# Fitting a nanobody to ribonuclease VapC

How can a binder hold on to a surface that is partly oily and partly charged? The site on this target, ribonuclease VapC from an Armatimonadota bacterium, is mostly helical and mixes hydrophobic side chains with lysines and glutamates. Covering hydrophobic groups is generally favorable, while burying a charge without a partner is costly.

Target sequence: MSQNEFILDSYAMLVFLQKEPGYGRVEALLKRAMSGEVKLHISAINMAEVQYYVIRRGRDAAKILAALEALPFRVESADSYIPAAVELKAKYGIPLPDCFAAAVAQDLKCPLVTGDREFRKLGEAVTVEWLR

Starting nanobody: QVQLQESGGGSVQAGGSLKLSCAASGRTFSKYAIGWFRQAPGQDREFVATIFPDGGTYYADSVKGRFTISRDNAKNTGYLQMNSLKPEDTAVYYCAANDLGGSELPFLFVYWGQGTQVTVSS

Structure prediction before any mutation:
Amino acid sequence: MSQNEFILDSYAMLVFLQKEPGYGRVEALLKRAMSGEVKLHISAINMAEVQYYVIRRGRDAAKILAALEALPFRVESADSYIPAAVELKAKYGIPLPDCFAAAVAQDLKCPLVTGDREFRKLGEAVTVEWLR
Amino acid sequence: QVQLQESGGGSVQAGGSLKLSCAASGRTFSKYAIGWFRQAPGQDREFVATIFPDGGTYYADSVKGRFTISRDNAKNTGYLQMNSLKPEDTAVYYCAANDLGGSELPFLFVYWGQGTQVTVSS
């Protein structure tokens, strides 16, 4: 198996930040990305959701936000994905931020790493690597 | 609060070596993961290497075999030995650290130094 690119959404990042079930898989992906073995992507919209969560929690927010910027992600611009995300929203009815994650996954033809059950509605439209 | 100060930067010809140091103040280093990052003009900050308290190390593929990260906990100092330097290694090098509190997460470097310039001329 030589899959070397993955999309993470806000669910996956929050699993990592909160050490929830599935943490170990996200940690393993981050280790491989730090070494250069894999490329990790996240939509700018989903990164915004993560940053909002960090700000809401308050404690050490500025430090944690700075640390997030150093993680080995390619942050995918929202602007270029609007048409695809809107089509996914219209067709499947999942929340718009999830549509951006799915649009990136479709474009890059790589798995979306998540545990958010909304993505089940996409069926085979996106390959999902489910976190437990 | 931990404060980090890099030193050892400078100019060197391609093929040369430099050793960067990262001195910590405010807390002991022994419980921290130490990381080195670099940023060239007009580029995003790039991971270089990390060393964890248990001795585990990780390197970016672009520096494997040329750079060695180490630490001296008695001196509260981390090191980056850089050999076989190339012009593309030219950047500001930053030392970073994360702590090992109960909520501490690997790869979330929350403390950062001011940076030291490394210039490699061809």
């Amino acid at each position: 198996m030589s899959q070397n690119e993955f999309i993470l959404d806000s669910y996956a990042m929050l699993v990592f930040l909160q050490k929830e079930p599935g943490y170990g898989r996200v940690e393993a992906l981050l280790k491989r990305a730090m070494s250069g073995e894999v490329k990790l992507h996240i939509s700018a919209i989903n990164m915004a959701e993560v940053q909002y969560y960090v700000i809401r929690r308050g404690r050490d927010a500025a430090k944690i936000l700075a640390a997030l910027e150093a993680l080995p992600f390619r942050v995918e611009s929202a602007d270029s994905y609007i048409p695809a995300a809107v089509e996914l929203k219209a067709k499947y009815g999942i929340p718009l931020p999830d549509c951006f994650a799915a649009a990136v996954a479709q474009d890059l033809k790589c798995p979306l790493v998540t545990g958010d059950r909304e993505f089940r509605k996409l069926g085979e439209a996106v390959t999902v690597e489910w976190l437990r | 609060q931990v404060q980090l100060q890099e030193s050892g930067g400078g100019s060197v010809q391609a093929g040369g070596s430099l050793k960067l140091s990262c001195a910590a103040s405010g807390r002991t280093f022994s419980k921290y993961a130490i990381g080195w990052f670099r940023q060239a003009p007009g580029q995003d900050r790039e991971f270089v290497a990390t060393i964890f308290p248990d001795g585990g190390t990780y390197y970016a593929d672009s520096v494997k075999g040329r750079f060695t990260i180490s630490r001296d906990n008695a001196k509260n100092t981390g090191y980056l030995q850089m050999n076989s330097l190339k012009p593309e290694d030219t950047a500001v090098y930053y030392c970073a650290a994360n702590d090992l509190g109960g909520s501490e997460l690997p790869f979330l470097f929350v403390y950062w130094g001011q940076g030291t310039q490394v210039t490699v001329s061809s």

Residues are numbered sequentially along each chain, without an antibody numbering scheme, and the CDRs are the nanobody's three variable loops. Every structure and binding effect here comes from computation, with nothing measured in a laboratory. The starting design has no reliably predicted position on the target, and each mutant is built on and compared with the best design so far.

## F109L

Q: What happens when the binder's Phe109, in CDR3, becomes leucine?

A: The mutant is a poorer predicted binder. Neither version settles into a dependable pose, so contacts cannot explain the cost of losing the ring. Phe109 stays.

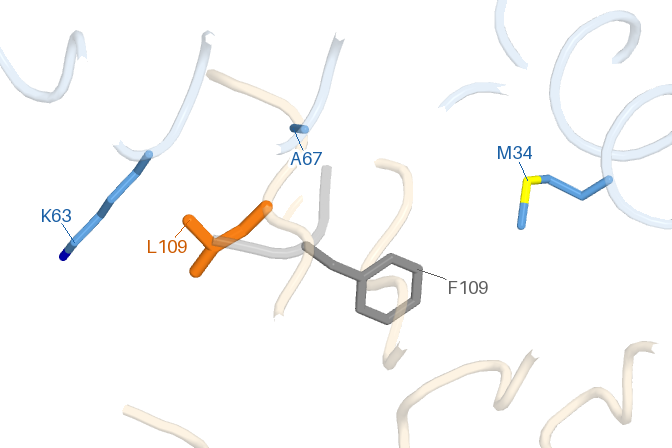
F109L is shown near the target's Met34, Lys63 and Ala67, with the old side chain gray, the new one orange and target residues blue. Each close-up shows one of several predicted models, with close polar atoms joined by dashes; the description keeps to bonds found in a majority of the models.

## F107L

Q: How does the same replacement fare at Phe107, also in CDR3?

A: The predicted effect is positive. The complex now has a credible pose, with Leu107 resting against the target's Lys31 and Met34. Leucine plausibly suits both methionine and the hydrocarbon stem of lysine, though there is no reliable earlier pose for comparison. F107L is carried forward.

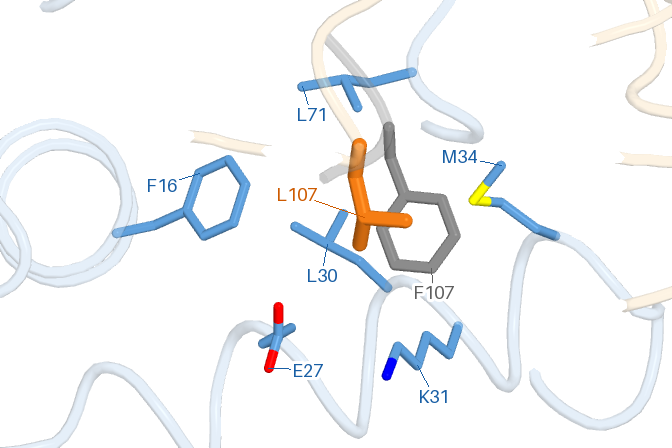
F107L is shown with target residues including Glu27, Lys31 and Met34.

## L107I

Q: What if the binder's Leu107 becomes its isomer, isoleucine?

A: This mutant is far less likely to bind, by the model. Leucine lies against the target's Lys31 and Met34, whereas isoleucine leaves the pose uncertain. Isoleucine branches closer to the backbone, which may disturb the loop or its fit. Leu107 stays.

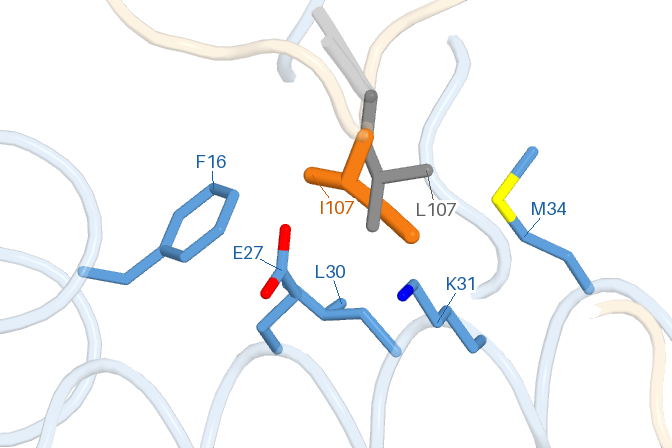
L107I is shown with target residues including Leu30, Lys31 and Met34.

## E104S+L105V

Q: What comes of shortening two CDR3 neighbors, Glu104 to serine and Leu105 to valine?

A: The pair makes a better predicted binder and is kept. Glu104 forms a backbone hydrogen bond with the target's Lys19, which Ser104 only grazes. Val105 retains leucine's contacts with the target's Phe16, Leu17 and Tyr23, but not Lys19. The binder's Leu108 also shifts from Phe16 and Leu71 to Leu17.

The loop may sit more comfortably on this hydrophobic patch, but neither replacement can take the credit alone.

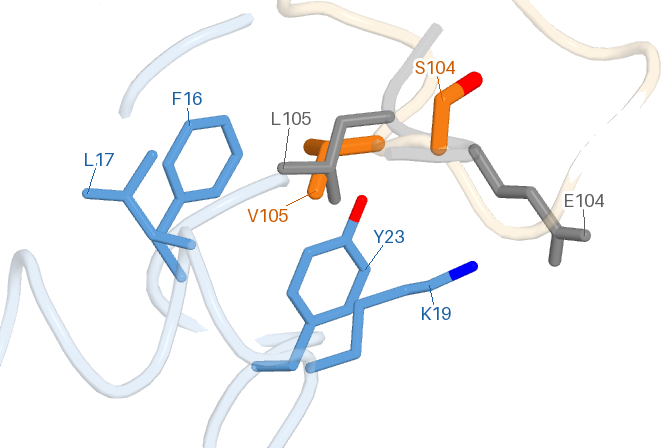
E104S+L105V is shown with the target's Phe16, Leu17, Lys19 and Tyr23.

## L108V

Q: What does valine do in place of Leu108 in CDR3?

A: The predicted effect is strongly negative. Leu108 bridges the target's Leu17 and Ala67, and with valine the model finds no convincing pose. The shorter side chain may be unable to span that gap. Leu108 stays.

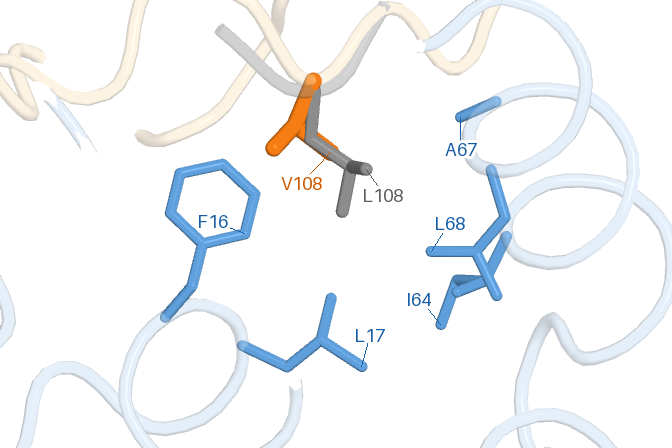
L108V is overlaid on the earlier design's pose, near target residues including Leu17, Ile64 and Ala67.

## Y58R

Q: How does the design respond when Tyr58, in CDR2, becomes arginine?

A: It becomes a far poorer predicted binder. Tyr58 lies against the target's Lys31 and Ser35 and hydrogen-bonds to the Lys31 backbone. With arginine the pose is no longer trustworthy, perhaps because a positive charge is unwelcome beside lysine. The replacement is dropped.

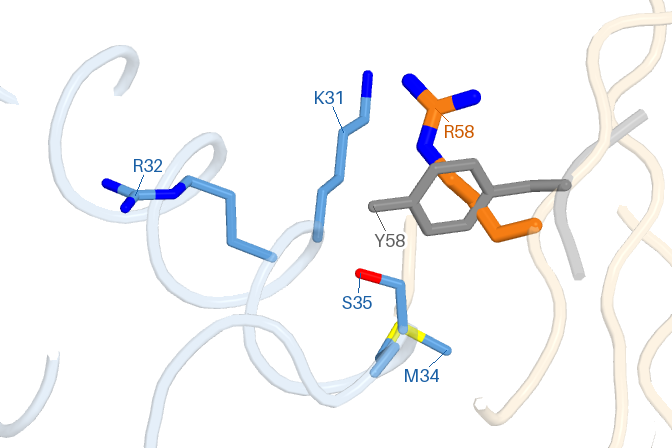
Y58R is shown with the target's Lys31, Arg32, Met34 and Ser35.

## V110L

Q: What follows from lengthening Val110, in CDR3, to leucine?

A: Predicted binding is essentially unchanged. Valine just brushes the target's Lys63 and Ala67, while leucine makes fuller contact with Lys63 and Ile64. The added packing brings no clear benefit, so Val110 stays.

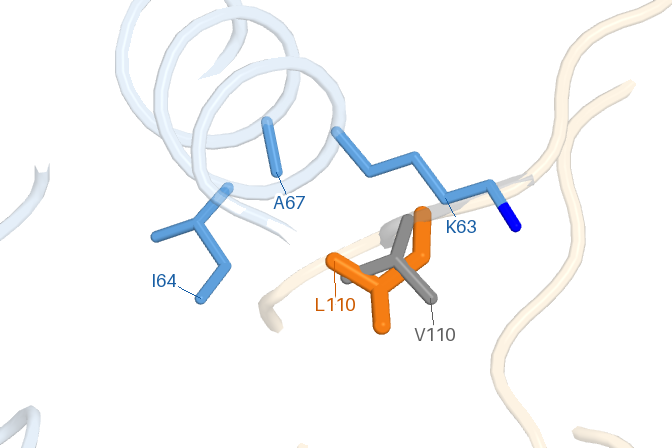
V110L is shown with the target's Lys63, Ile64 and Ala67.

## L107E+V110L

Q: What if leucine at 110 is combined with glutamate at 107, both in CDR3?

A: The mutant is much less likely to bind, by the model, and is discarded. In the best design so far, Leu107 touches the target's Glu27, Lys31 and Met34, and Val110 skims Lys63 and Ala67. The mutant has no dependable pose.

Since V110L alone is neutral, Glu107 is the likely cause. It could in principle pair with Lys31, but it also puts a negative charge beside Glu27 and oily Met34.

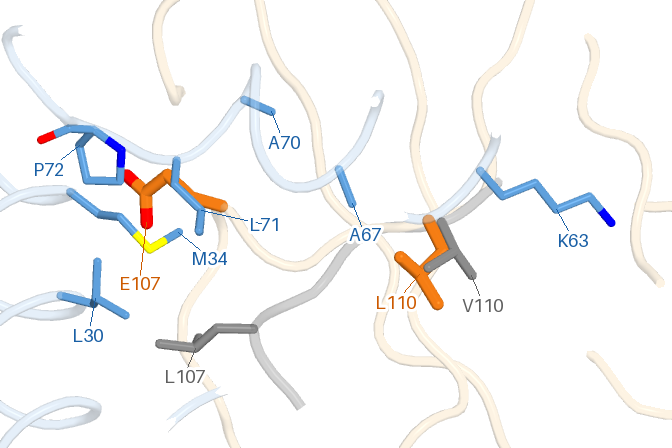
L107E+V110L is overlaid on the earlier design's pose, near target residues including Leu30, Met34, Lys63 and Ala67.

## Y58W+L108F

Q: How do tryptophan at 58 in CDR2 and phenylalanine at 108 in CDR3 fare together?

A: Their predicted effect is heavily negative, and neither is kept. Tyr58 meets the target's Lys31 and Ser35, and Leu108 meets Leu17 and Ala67, but the mutant cannot be placed with confidence. Either bulkier side chain might crowd the interface, and the two effects cannot be separated.

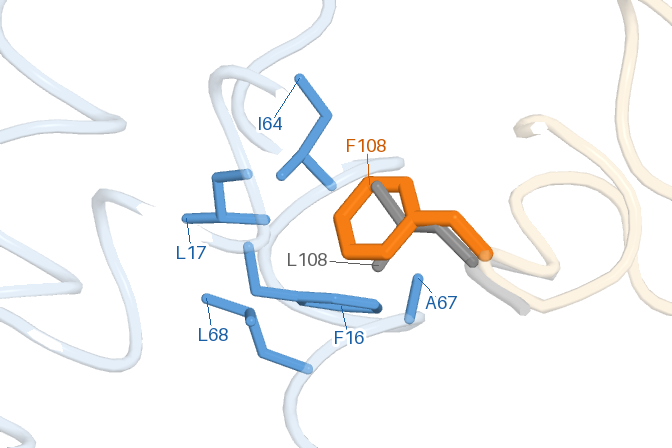
The L108F replacement is overlaid on the earlier design's pose, near target residues including Phe16, Leu17 and Ala67.

## V110F

Q: What does phenylalanine do at position 110 in CDR3?

A: It gives a poorer predicted binder. Where valine makes only glancing contact, the ring presses against the target's Lys63, Ile64 and Ala67, and the binder's Leu108 picks up Phe16 and Leu71. These gains do not explain the decline, and they show that more contact need not improve a design. Val110 stays.

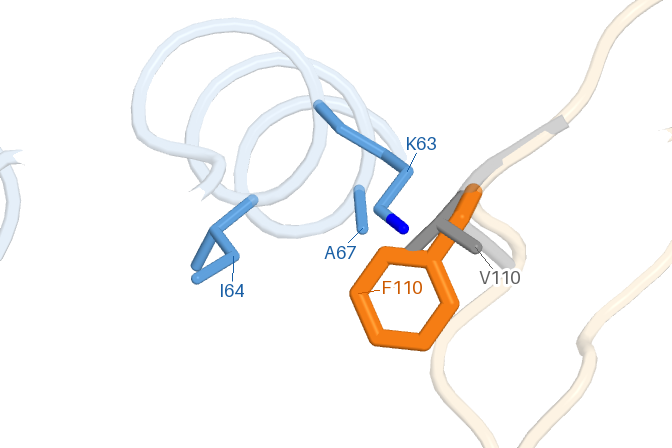
V110F is shown with the target's Lys63, Ile64 and Ala67.

## Y58L

Q: What happens when Tyr58, in CDR2, becomes leucine?

A: The mutant is a far better predicted binder. Leu58 gives up tyrosine's hydrogen bond to the target's Lys31 backbone and its contact with Ser35, but still leans on Lys31 and now reaches Met34.

A compact, uncharged side chain seems to suit the lysine stem and methionine, which the binder's Leu107 also covers. That reading fits the poor result with arginine too. Y58L joins the best design so far.

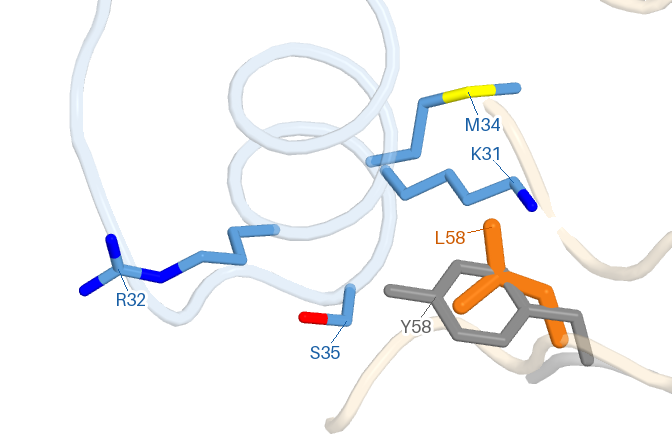
Y58L is shown with the target's Lys31, Arg32, Met34 and Ser35.

## V110L with Leu58

Q: With Leu58 in place, what does leucine at CDR3 position 110 do?

A: The predicted effect is again neutral. Leucine trades valine's light touch on the target's Lys63 and Ala67 for packing against Lys63 and Ile64, while the binder's Leu107 loses Glu27. Val110 is retained.

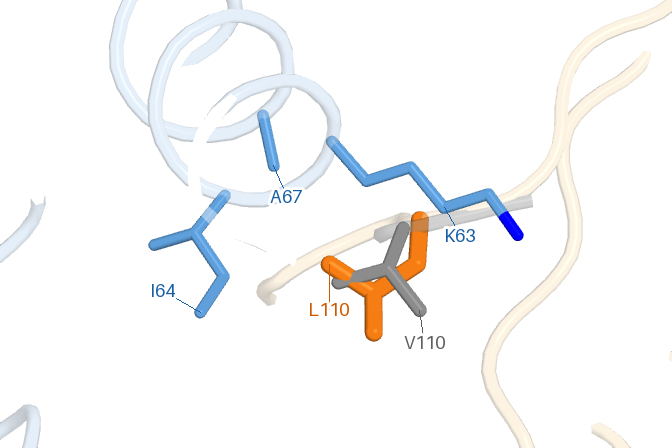
V110L is shown beside the target's Lys63, Ile64 and Ala67.

## A33G+F52Y

Q: What results when Ala33 in CDR1 becomes glycine and Phe52 in CDR2 becomes tyrosine?

A: The design is far less likely to bind, by the model. Position 33 has no lasting target contact in either form, and both rings at 52 rest on the target's Lys31. The losses appear in CDR3, where Val105 leaves the target's Tyr23 and Leu107 leaves Glu27, suggesting an indirect disturbance. Both replacements are dropped.

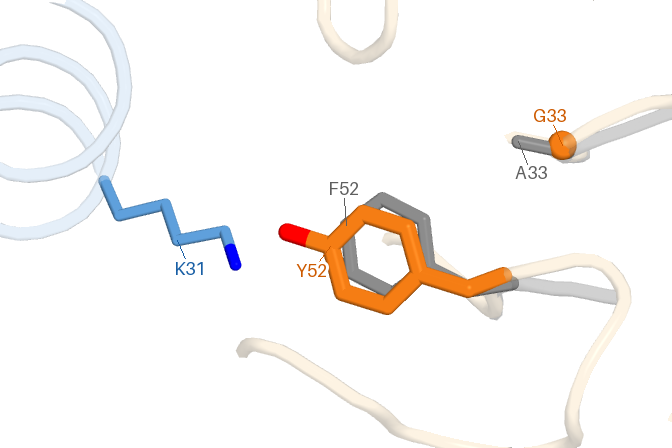
A33G+F52Y is shown with the target's Lys31.

## A33G

Q: What does glycine at CDR1 position 33 do by itself?

A: The predicted effect is negative, though milder than the pair's. Neither alanine nor glycine steadily touches the target, yet the binder's Leu107 again loses the target's Glu27. Alanine may help support the binding loops, and the larger drop with the pair suggests that Tyr52 adds its own cost. Ala33 stays.

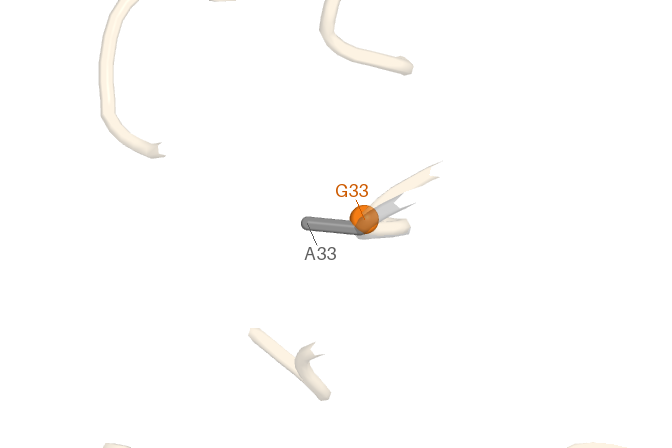
A33G is shown with no target residue close enough to be drawn.

## F52Y+S104E

Q: What if tyrosine at 52 in CDR2 accompanies a return to glutamate at 104 in CDR3?

A: This is a much poorer predicted binder. Glu104 restores the backbone hydrogen bond with the target's Lys19, which serine scarcely reaches, but Tyr52 only grazes Lys31, where phenylalanine packs. The binder's Leu58 also loses the target's Met34, and Val105 loses Tyr23.

The regained bond apparently cannot offset the lost packing. Tyr52 is suspect, being shared with another much poorer mutant, but neither replacement is tested alone. Neither is kept.

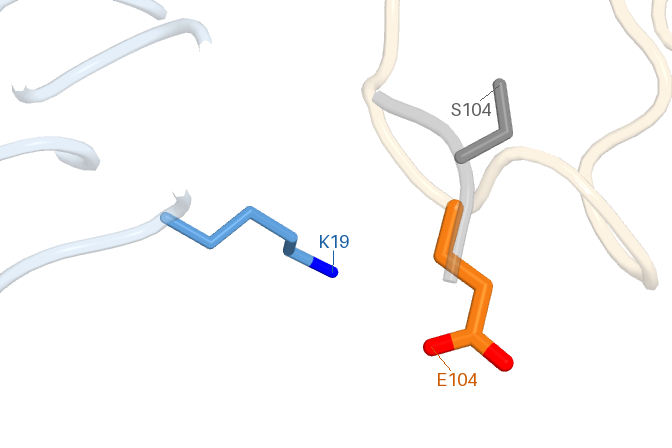
The S104E replacement is shown with the target's Lys19.

## L107F

Q: How does phenylalanine fare when it returns to CDR3 position 107?

A: The mutant is about as likely to bind, by the model. Phe107 keeps leucine's contacts with the target's Lys31 and Met34 and exchanges Glu27 for Leu30. The binder's Pro106 takes up Glu27, and Leu108 moves from the target's Leu17 to Leu68.

Leucine's earlier advantage therefore seems to depend on the rest of the design, since the ring can be accommodated here. Leu107 stays.

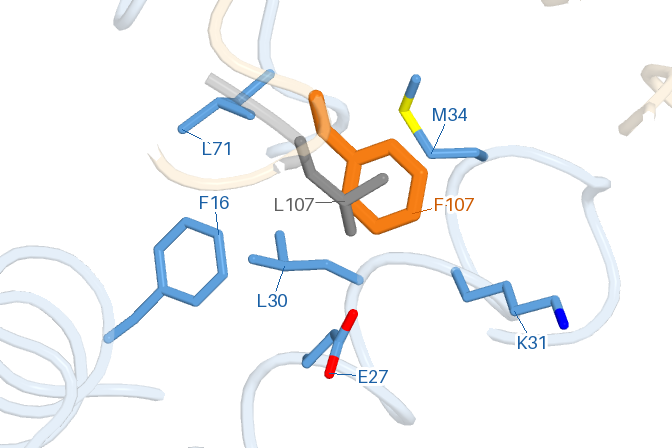
L107F is shown with target residues including Glu27, Leu30, Lys31 and Met34.

## What this target wants

The best design overall carries Y58L+E104S+L105V+F107L. It is a far better predicted binder than the start, and its interface is modelled with confidence.

Final nanobody: QVQLQESGGGSVQAGGSLKLSCAASGRTFSKYAIGWFRQAPGQDREFVATIFPDGGTLYADSVKGRFTISRDNAKNTGYLQMNSLKPEDTAVYYCAANDLGGSSVPLLFVYWGQGTQVTVSS

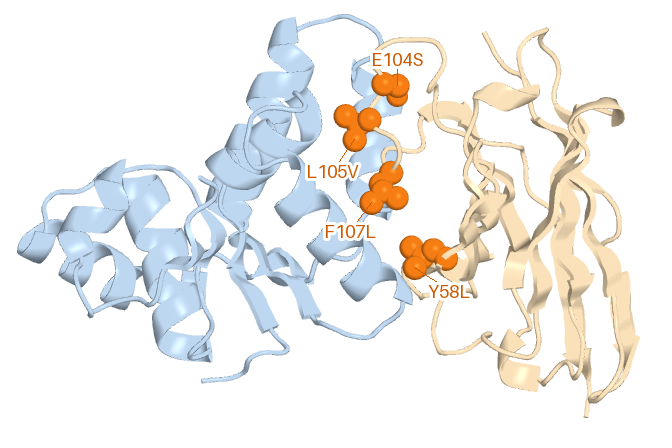
The final complex shows the target in pale blue and the binder in pale orange, with side chains that differ from the start as orange spheres.

The predictions favor hydrophobic coverage of the target's Lys31 and Met34. The binder's Leu58 and Leu107 cover both, and Phe52 adds to Lys31. Position 58 does best with leucine, while 107 accepts leucine or, in the final setting, phenylalanine.

Nearby, the binder's Val105, introduced together with Ser104, lies against the target's Phe16, Leu17, Lys19 and Tyr23 in the final model, and Leu108 bridges Leu17 and Ala67. The nanobody's framework also contributes, though no mutant tests it. Phe37 and Trp112 meet the target's Ala70, Phe47 meets Met34, and Asp61 touches Ser35 and forms a backbone-to-backbone hydrogen bond with it.

The predictions argue against arginine at binder position 58, isoleucine or glutamate at 107, valine at 108, phenylalanine at 110 and glycine at 33. Less certainly, they favor keeping phenylalanine at 52 and 109. Across this site, they favor hydrophobic side chains of the right shape over added bulk or the preservation of every hydrogen bond.